Researcher: The target is the DUF2147 domain-containing protein from Alphaproteobacteria.

Target sequence: MVRTLLVSAALAFGAAGAAHAAEPIVGNWKTASGATAEIAPCGGAFCVTLKTGKHAGKRIGNLAGTAGSYSGEITDPESDKTYSGSGSVDGNSLKMKGCVLKVLCKSQTWTRL

Starting nanobody, our first reference: QVQLQESGGGLVQPGGSLRLSCAASGSTSRIGRRGWYRQAPGKQREPVAISLRNGDPFYAEPVKGRFTISRDNAQNKVYLQMNSLKPEDTAVYYCWLQFRYTRAESWGQGTQVTVSS

The predicted pose of the binder on its target:
């Protein structure tokens, strides 16, 4: 039986691209250290780039997700080692969590600029 | 090759403090991440604290606020200050290093920490 791709109706959300650009993680954020981080769409994910401080201009993260919940990777620019990362947006707050060895974690709260 | 020598373990009462030290010698120029693991009787070895190459510390949840990792890069030493010790902190503590690029690891022989009245 040919379900007639009615399941593909879930793919007919024509605003998928616009929803991506409107994701709550997008924008400029003040980090816990006071630096500015820009989060912007980049190839189906969201790239985190520092705009101020010693490492201004460097990409420090790549996160994927939707509706305020995101996960992916953070790269230490000193060592070029990649670590797991996640972000959770609640209004003007973004809780960033980074872990090494899966169980050694710390969190920061960033505020929307 | 790097050799690791731990010191500072011992017997301490609950609420007490110990400071572990680990001296690295040999080919130390490419050390990346470094830190401490522990293994309690009948349990698997687990990470406790690490210092990234840039000095940023990370801690296991049971030790946050009580343990502090630090280091002296000029002397190739890593320290673990352990405060407010609890019986569940009883374990053999191991110094650990991971080299840059190769990701090879080096381990110390371990030092016993016993927290008991």
């Amino acid at each position: 039986m040919v379900r007639t791709l009615l399941v593909s109706a879930a793919l007919a959300f024509g605003a998928a691209g616009a929803a991506h650009a409107a994701e709550p993680i997008v924008g400029n954020w003040k980090t816990a250290s006071g630096a500015t981080a820009e989060i912007a769409p980049c190839g189906g994910a969201f790239c985190v780039t520092l705009k101020t401080g010693k490492h201004a201009g460097k990409r420090i993260g790549n996160l994927a997700g939707t509706a305020g919940s995101y996960s992916g990777e953070i790269t230490d620019p000193e060592s070029d080692k990649t670590y797991s990362g996640s972000g959770s947006v609640d209004g003007n707050s973004l809780k960033m969590k980074g872990c090494v060895l899966k169980v050694l974690c710390k969190s920061q709260t960033w505020t929307r600029l | 090759q790097v050799q690791l020598q731990e010191s500072g373990g011992g017997l301490v009462q609950p609420g007490g403090s110990l400071r572990l030290s680990c001296a690295a010698s040999g080919s130390t120029s490419r050390i990346g991440r470094r830190g401490w693991y522990r293994q309690a009787p009948g349990k698997q070895r687990e990470p406790v604290a690490i210092s990234l190459r840039n000095g940023d510390p990370f801690y296991a949840e049971p030790v946050k606020g009580r343990f502090t990792i630090s280091r002296d890069n000029a002397q190739n030493k890593v320290y673990l200050q352990m405060n407010s010790l609890k019986p569940e902190d009883t374990a053999v503590y191991y110094c650990w290093l991971q080299f840059r690029y190769t990701r090879a690891e080096s381990w110390g022989q371990g030092t016993q920490v016993t927290v008991s009245s």

Everything we say about structure or binding here comes from computational prediction, not from measurement.

The first mutant carries R53L, P57L and F58Q, all in CDR2. What did the old residues do?

Modeller: F58 lies against the target's V100, L104, C105 and K106, and P57 makes a backbone H-bond to the target's K106. R53 has no steady contact. Predicted affinity is lower for the mutant, so the reference stays. The model settles on no clear placement, so new contacts can't be read. One plausible reason is that F58Q puts a polar amide where an aromatic ring covered a largely hydrophobic patch.

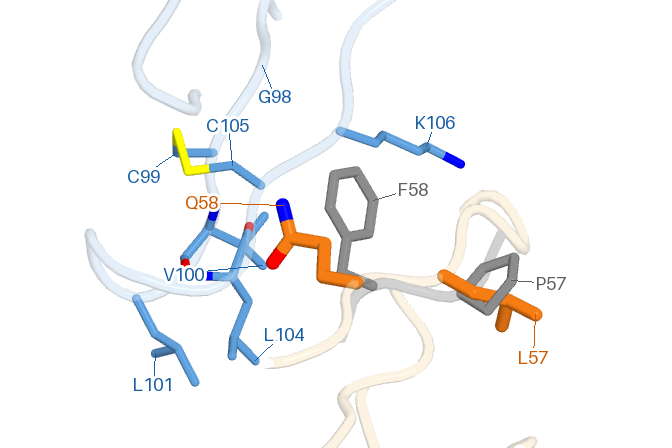
Mutations F58Q and P57L near the target's V100, L104, C105 and K106, with the old side chains gray, the new ones orange and the target's residues blue. The close-ups each come from a single predicted structure, whose polar contacts are dashed; only those that persist from model to model count as bonds in the text.

Researcher: Next, L52I, F58Y and Y59P, again in CDR2. F58 we know; what about the other two?

Modeller: L52 rests on the target's Y83, while Y59 only grazes V103, L104 and C105. This mutant also has lower predicted affinity, and we keep the reference. Its pose is uncertain. Proline restricts the backbone, so Y59P may disturb the loop, but the three mutations came together and none can be blamed alone.

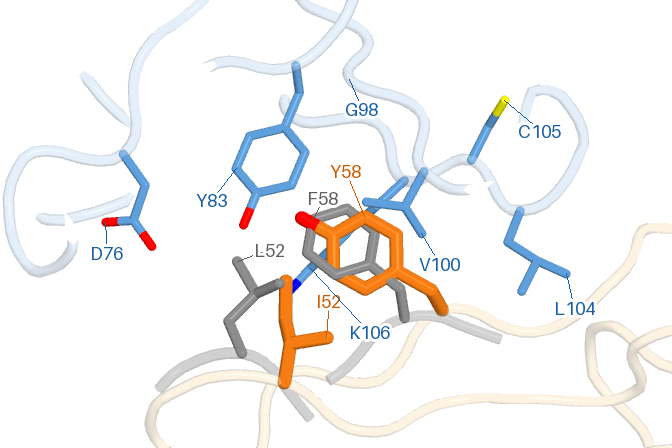
Mutations F58Y and L52I beside the target's Y83, V100, L104, C105 and K106.

Researcher: What if we pair I50V in CDR2 with R103W in CDR3?

Modeller: I50 sits against the target's V100, L101 and L104. R103 is close to the target's K81, two positive charges facing each other. Even with that like charge removed, predicted affinity is lower, and the reference is unchanged. No reliable contacts emerge for V50 or W103. Valine is smaller than isoleucine, so thinner hydrophobic cover is a possible reason.

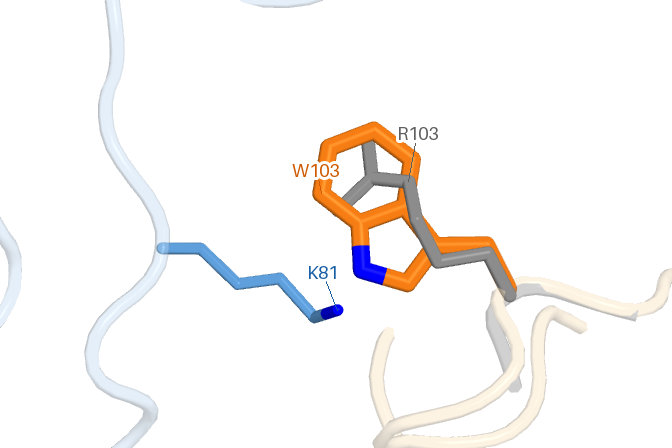
Mutation R103W near the target's K81, with the variant laid onto the earlier design's pose.

Researcher: Now L52G and N54Y in CDR2, with F99S in CDR3.

Modeller: In the reference, L52 covers the target's Y83, N54 leans on the target's E78, and F99 has no steady contact. The mutant comes out with lower predicted affinity and isn't adopted. Its placement is unclear too. L52G removes a whole hydrophobic side chain, which may contribute, though N54Y and F99S changed alongside it.

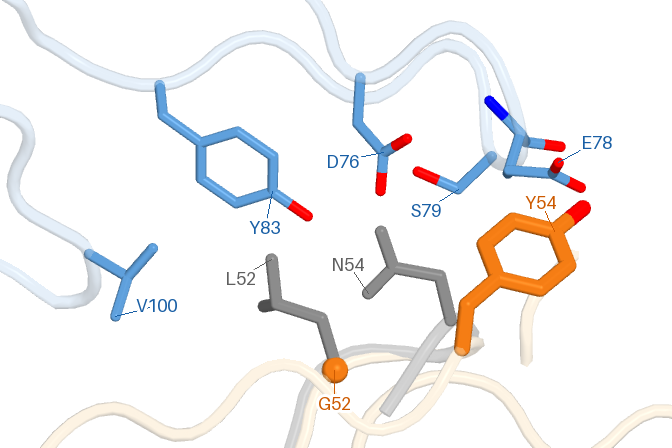
Mutations N54Y and L52G near the target's D76, E78, S79, Y83 and V100.

Researcher: N54S in CDR2, then, with Y101R and T102S in CDR3?

Modeller: Only N54 has a contact to lose, the one with the target's E78; Y101 and T102 touch nothing steadily. Predicted affinity is higher, and this mutant becomes the reference. Yet S54, R101 and S102 all lack steady target contacts. The contacts don't explain the gain, and it can't be assigned to any one of the three.

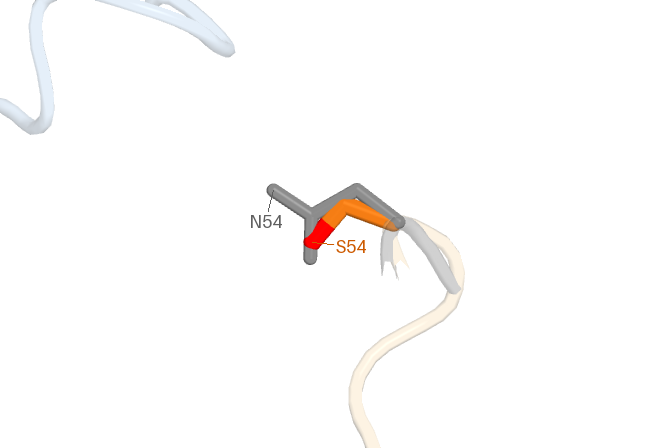
Mutation N54S, with the old binder laid onto the new pose and no target residue close enough to be drawn.

Researcher: On that new reference, how about I50E and F58T?

Modeller: Both old residues are hydrophobic: I50 against the target's V100, L101 and L104, F58 against V100, L104, C105 and K106. Predicted affinity is about the same, so the reference stays. The pose differs, however. E50 lies on V100 and L101 and its side chain H-bonds to the backbone of L101; T58 H-bonds to K81 and touches K81, V100 and L101. These new polar contacts may offset the lost hydrophobic ones.

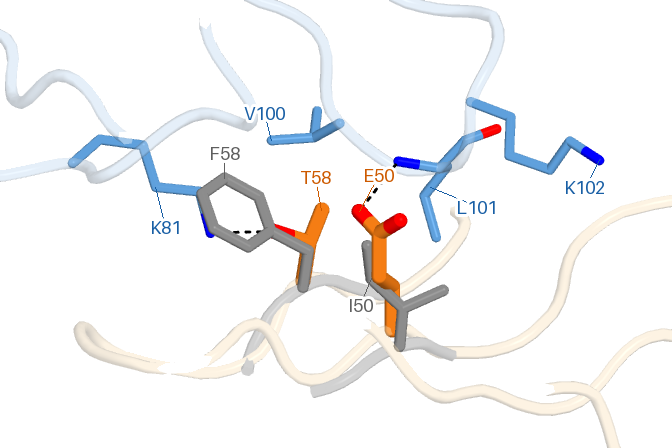
Mutations F58T and I50E near the target's K81, V100, L101 and K102, with the old binder laid onto the new pose.

Researcher: And a hydrophobic swap, I50L, together with Y59V?

Modeller: I50 still covers V100, L101 and L104 on the target, and Y59 still grazes V103, L104 and C105. Predicted affinity is much lower, and the mutant is dropped. The model gives no dependable pose. Leucine matches isoleucine in size but not in shape, which may matter at a close-fitting site; Y59V could equally be responsible.

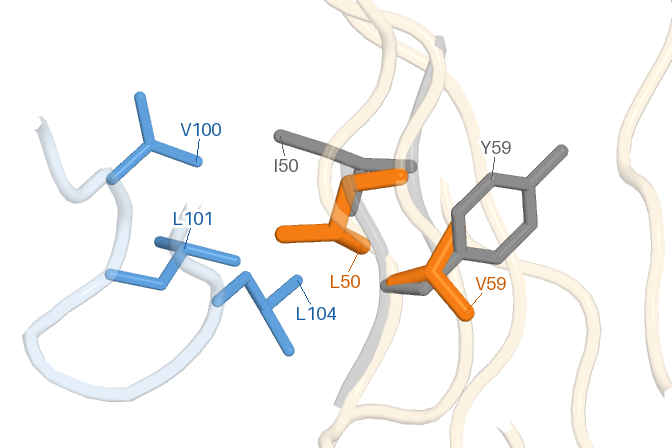
Mutations I50L and Y59V near the target's V100, L101 and L104.

Researcher: Let's take R33Y in CDR1 with F58I and Y59S in CDR2.

Modeller: R33 makes only light contact with the target's V100 and L101, and Y59 is similarly light on its neighbors. F58 is the one with broad contact, across V100, L104, C105 and K106. The mutant's predicted affinity is far lower; the reference holds. With no settled pose, the cause stays open, but isoleucine lacks the aromatic ring that F58 lays on this patch.

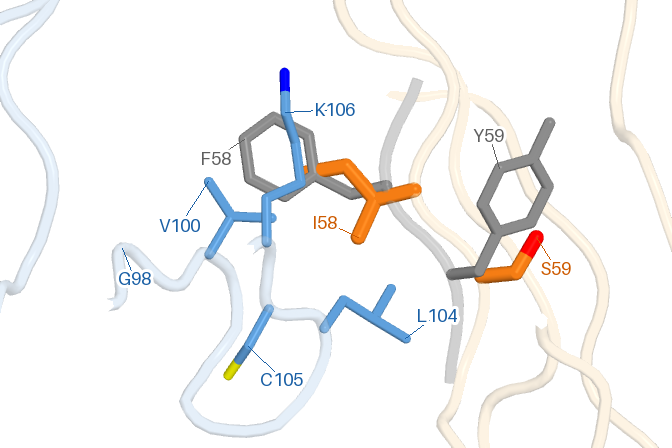
Mutations F58I and Y59S near the target's V100, L104, C105 and K106.

Researcher: Would F58M do, with L52I and Y59V?

Modeller: That touches three CDR2 contacts at once: F58 on the V100, L104, C105 and K106 patch, L52 on the target's Y83, and Y59's light touch. Here too predicted affinity is much lower, and nothing carries forward. The new side chains have no trustworthy placement. Methionine is hydrophobic but not aromatic, so hydrophobicity alone may not replace F58.

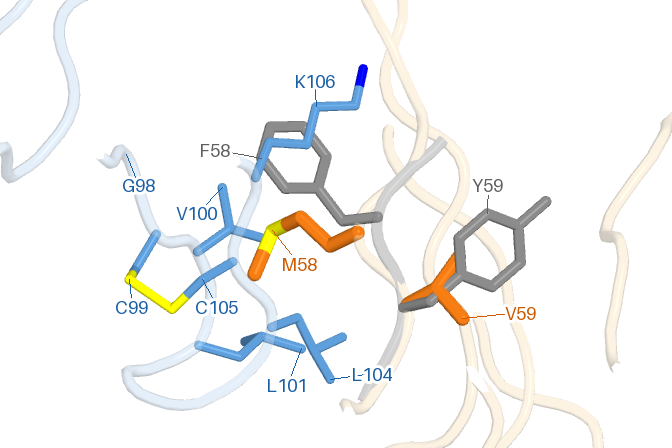
Mutations F58M and Y59V near the target's V100, L101, L104, C105 and K106.

Researcher: Leucine at both positions, F58L and Y59L?

Modeller: This replaces two neighboring aromatic residues, F58 with its broad contact and Y59 with its slight one. Predicted affinity is far lower, and the reference remains. Again the pose is unresolved. The loss of both aromatic rings is a reasonable suspect, though the pair doesn't show which matters more.

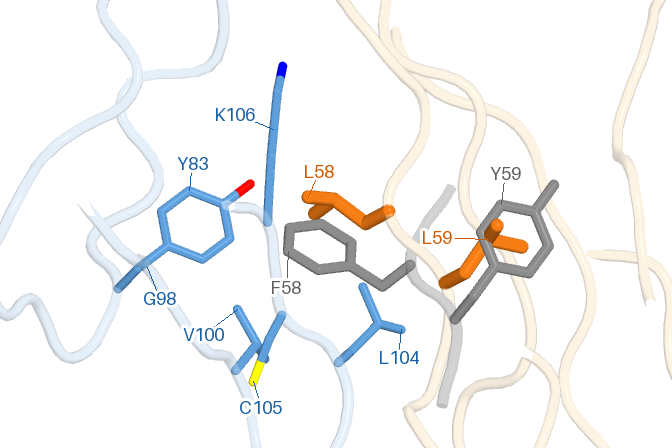
Mutations F58L and Y59L near the target's Y83, V100, L104, C105 and K106.

Researcher: What about I50A, L52F and P57L?

Modeller: I50 covers the target's V100, L101 and L104; L52 rests on Y83; P57 holds its backbone H-bond to K106. Much lower predicted affinity follows, and the mutant is set aside. No contacts can be read with confidence. I50A strips away most of a hydrophobic side chain, which may be part of the cause, but L52F and P57L are not separated from it.

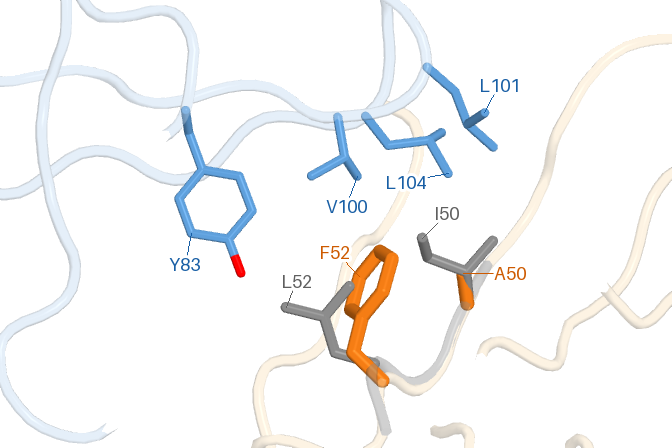
Mutations I50A and L52F near the target's Y83, V100, L101 and L104.

Researcher: Turning to CDR1, G32A and R34M.

Modeller: Neither G32 nor R34 has a steady target contact. Predicted affinity is much higher, and this mutant is the new reference. A32 now brushes the target's S79 and K81, while M34 still touches nothing steadily. Elsewhere, R33 lies on K81 and its side chain H-bonds to the backbone of T82, and Y37 meets L101. I50 loses L101, and the binder's D56 is no longer close to the target's D76. Relief of that like-charge pair may help, but the two mutations share the credit.

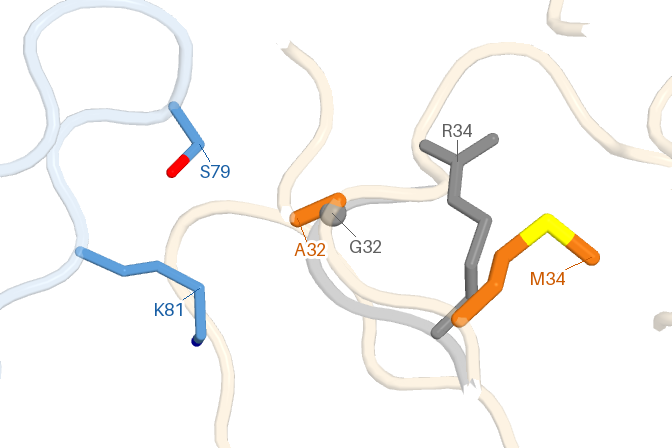
Mutations G32A and R34M near the target's S79 and K81, with the old binder laid onto the new pose.

Researcher: From this reference, R33I in CDR1, L52F in CDR2 and R100K in CDR3?

Modeller: R33 has the K81 contact and T82 H-bond just described. L52 now touches the target's D76 as well as Y83, and R100 grazes E78. Predicted affinity is far lower, leaving the reference in place. The pose is not confident, and the contacts don't explain the size of the drop: R100K even keeps its positive charge.

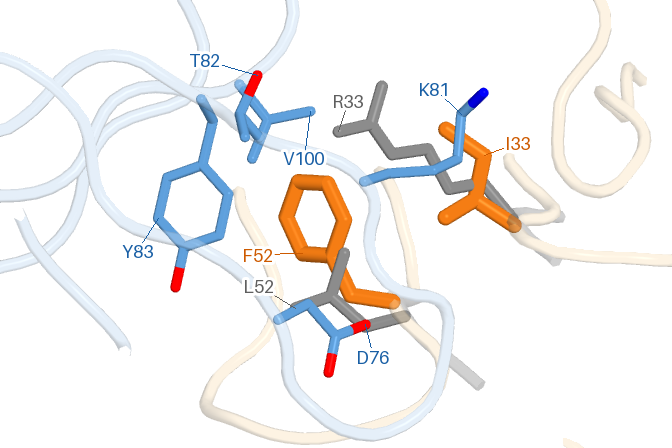
Mutations L52F and R33I near the target's D76, K81, T82, Y83 and V100.

Researcher: Suppose L52F comes with R30N and P57A instead.

Modeller: R30, in CDR1, has no steady contact. L52 is on D76 and Y83, and P57 still makes its backbone H-bond to the target's K106. Predicted affinity is again much lower, so we don't carry these mutations forward. The model can't place the new residues reliably, and the old contacts single out no culprit.

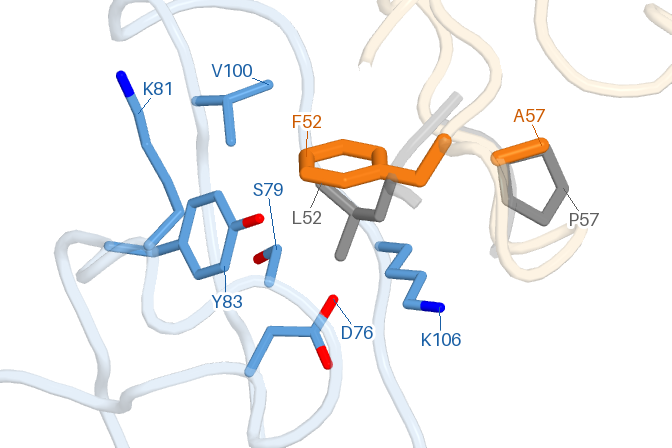
Mutations L52F and P57A near the target's D76, S79, K81, Y83, V100 and K106.

Researcher: And R33I, L52F and P57A together?

Modeller: At stake are R33's contacts with K81 and T82, L52's with D76 and Y83, and P57's backbone H-bond to K106. Predicted affinity is higher, and this mutant becomes the reference. I33 keeps K81 but not the T82 H-bond. F52 reaches D76, K81, Y83 and V100, and A57 keeps the backbone H-bond. Elsewhere, P47 meets L101, R53 forms a salt bridge with E78, and Q98 H-bonds to K81. The larger aromatic F52 may help by covering more of the target, but only the combination was tried.

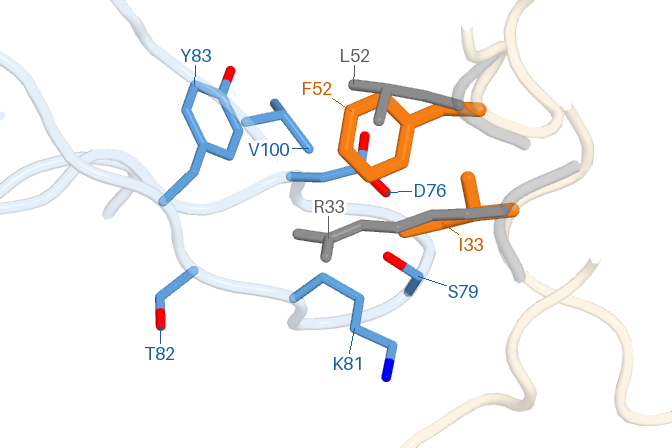
Mutations L52F and R33I near the target's D76, S79, K81, T82, Y83 and V100.

Researcher: Then I33Q, I50V and F99L on top of that?

Modeller: I33 rests on the target's K81, I50 on V100 and L104, and F99 in CDR3 now makes a backbone H-bond to K81. Predicted affinity is much lower, and the reference stands. No firm pose appears. I33Q and I50V both reduce hydrophobic cover, a possible reason, with F99L's share unknown.

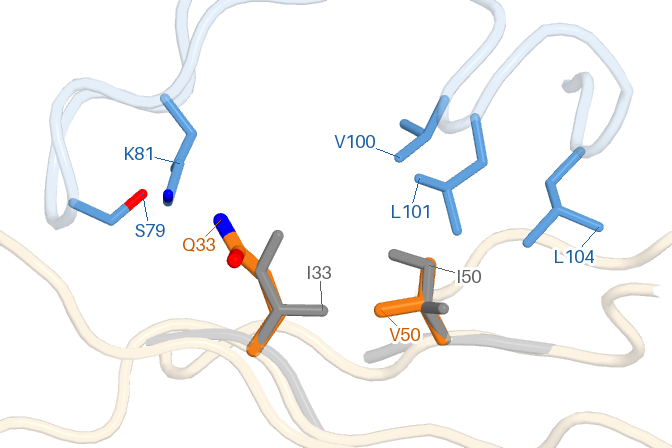
Mutations I50V and I33Q near the target's S79, K81, V100, L101 and L104.

Researcher: Try F52M and Y59H in CDR2 with R101A in CDR3.

Modeller: F52 covers D76, K81, Y83 and V100; Y59 has its usual light contact; R101 now forms a salt bridge with the target's D80. The mutant has far lower predicted affinity and is not kept. Its contacts are unresolved. R101A removes the charge that pairs with D80, a likely contributor, though F52M and Y59H changed too.

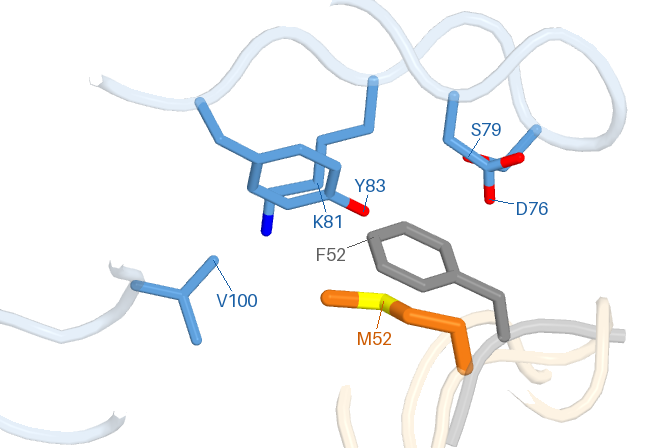
Mutation F52M near the target's D76, S79, K81, Y83 and V100.

Researcher: And F58E, R101S and R103Q?

Modeller: F58 now spans the target's Y83, V100, L104, C105 and K106. R101 has the D80 salt bridge, and R103 barely meets K81. Predicted affinity is much lower, so the reference is unchanged. The new side chains have no dependable placement. F58E sets a charged group against a mostly hydrophobic patch, which may be costly, but losing R101 could count as well.

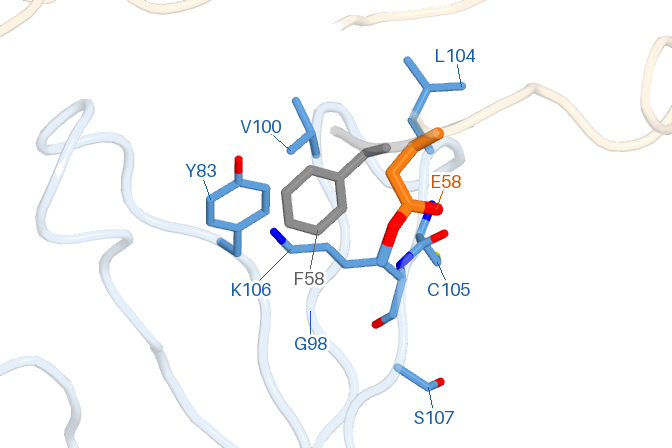
Mutation F58E near the target's Y83, V100, L104, C105 and K106.

Researcher: Which design is best overall, then?

Modeller: The reference set by R33I, L52F and P57A. It also carries N54S, Y101R, T102S, G32A and R34M, and its predicted affinity is far higher than the starting design's.

Best design: QVQLQESGGGLVQPGGSLRLSCAASGSTSRIAIMGWYRQAPGKQREPVAISFRSGDAFYAEPVKGRFTISRDNAQNKVYLQMNSLKPEDTAVYYCWLQFRRSRAESWGQGTQVTVSS

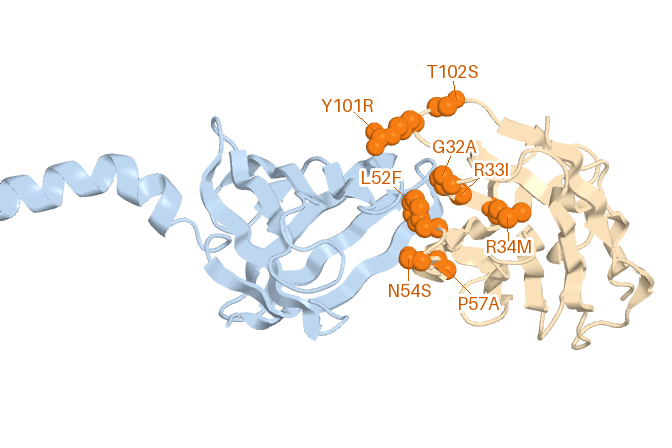
The whole final complex, with the target pale blue, the binder pale orange and the side chains that differ from the start shown as orange spheres.

Researcher: So what does this target want from a binder?

Modeller: The predictions favor hydrophobic cover over the target's V100, L101, V103, L104 and C105, with matched charges around it. Position 58 carries the broadest contact and favors phenylalanine: Q, Y, I, M, L and E all came with lower predicted affinity, and T held level only with I50E in a different pose. Position 50 favors isoleucine, since mutants with V, L or A fell. Y59 is worth keeping despite its light contact, because every mutant that replaced it did worse. All these changes had company, so the evidence is suggestive.

Researcher: And the positions that did change?

Modeller: F52 gives wide aromatic cover and I33 rests on K81, but both also appeared in mutants that fell, so their value seems to depend on context. At 57, what counts may be the backbone H-bond to K106, which alanine keeps; both mutants with leucine did worse. A32 lies against K81. S54 has no clear role of its own.

Researcher: Where do charges belong?

Modeller: Opposite their partners: R101 with the target's D80, R53 with E78, D56 with K106. K64's side chain also H-bonds to the backbone of C105. Avoid like charges where possible, but don't assume that removing one is enough: both mutants that replaced R103, near K81, had lower predicted affinity. Above all, the predictions advise against shrinking or adding polarity to the hydrophobic center at 50 and 58 without new contacts to compensate.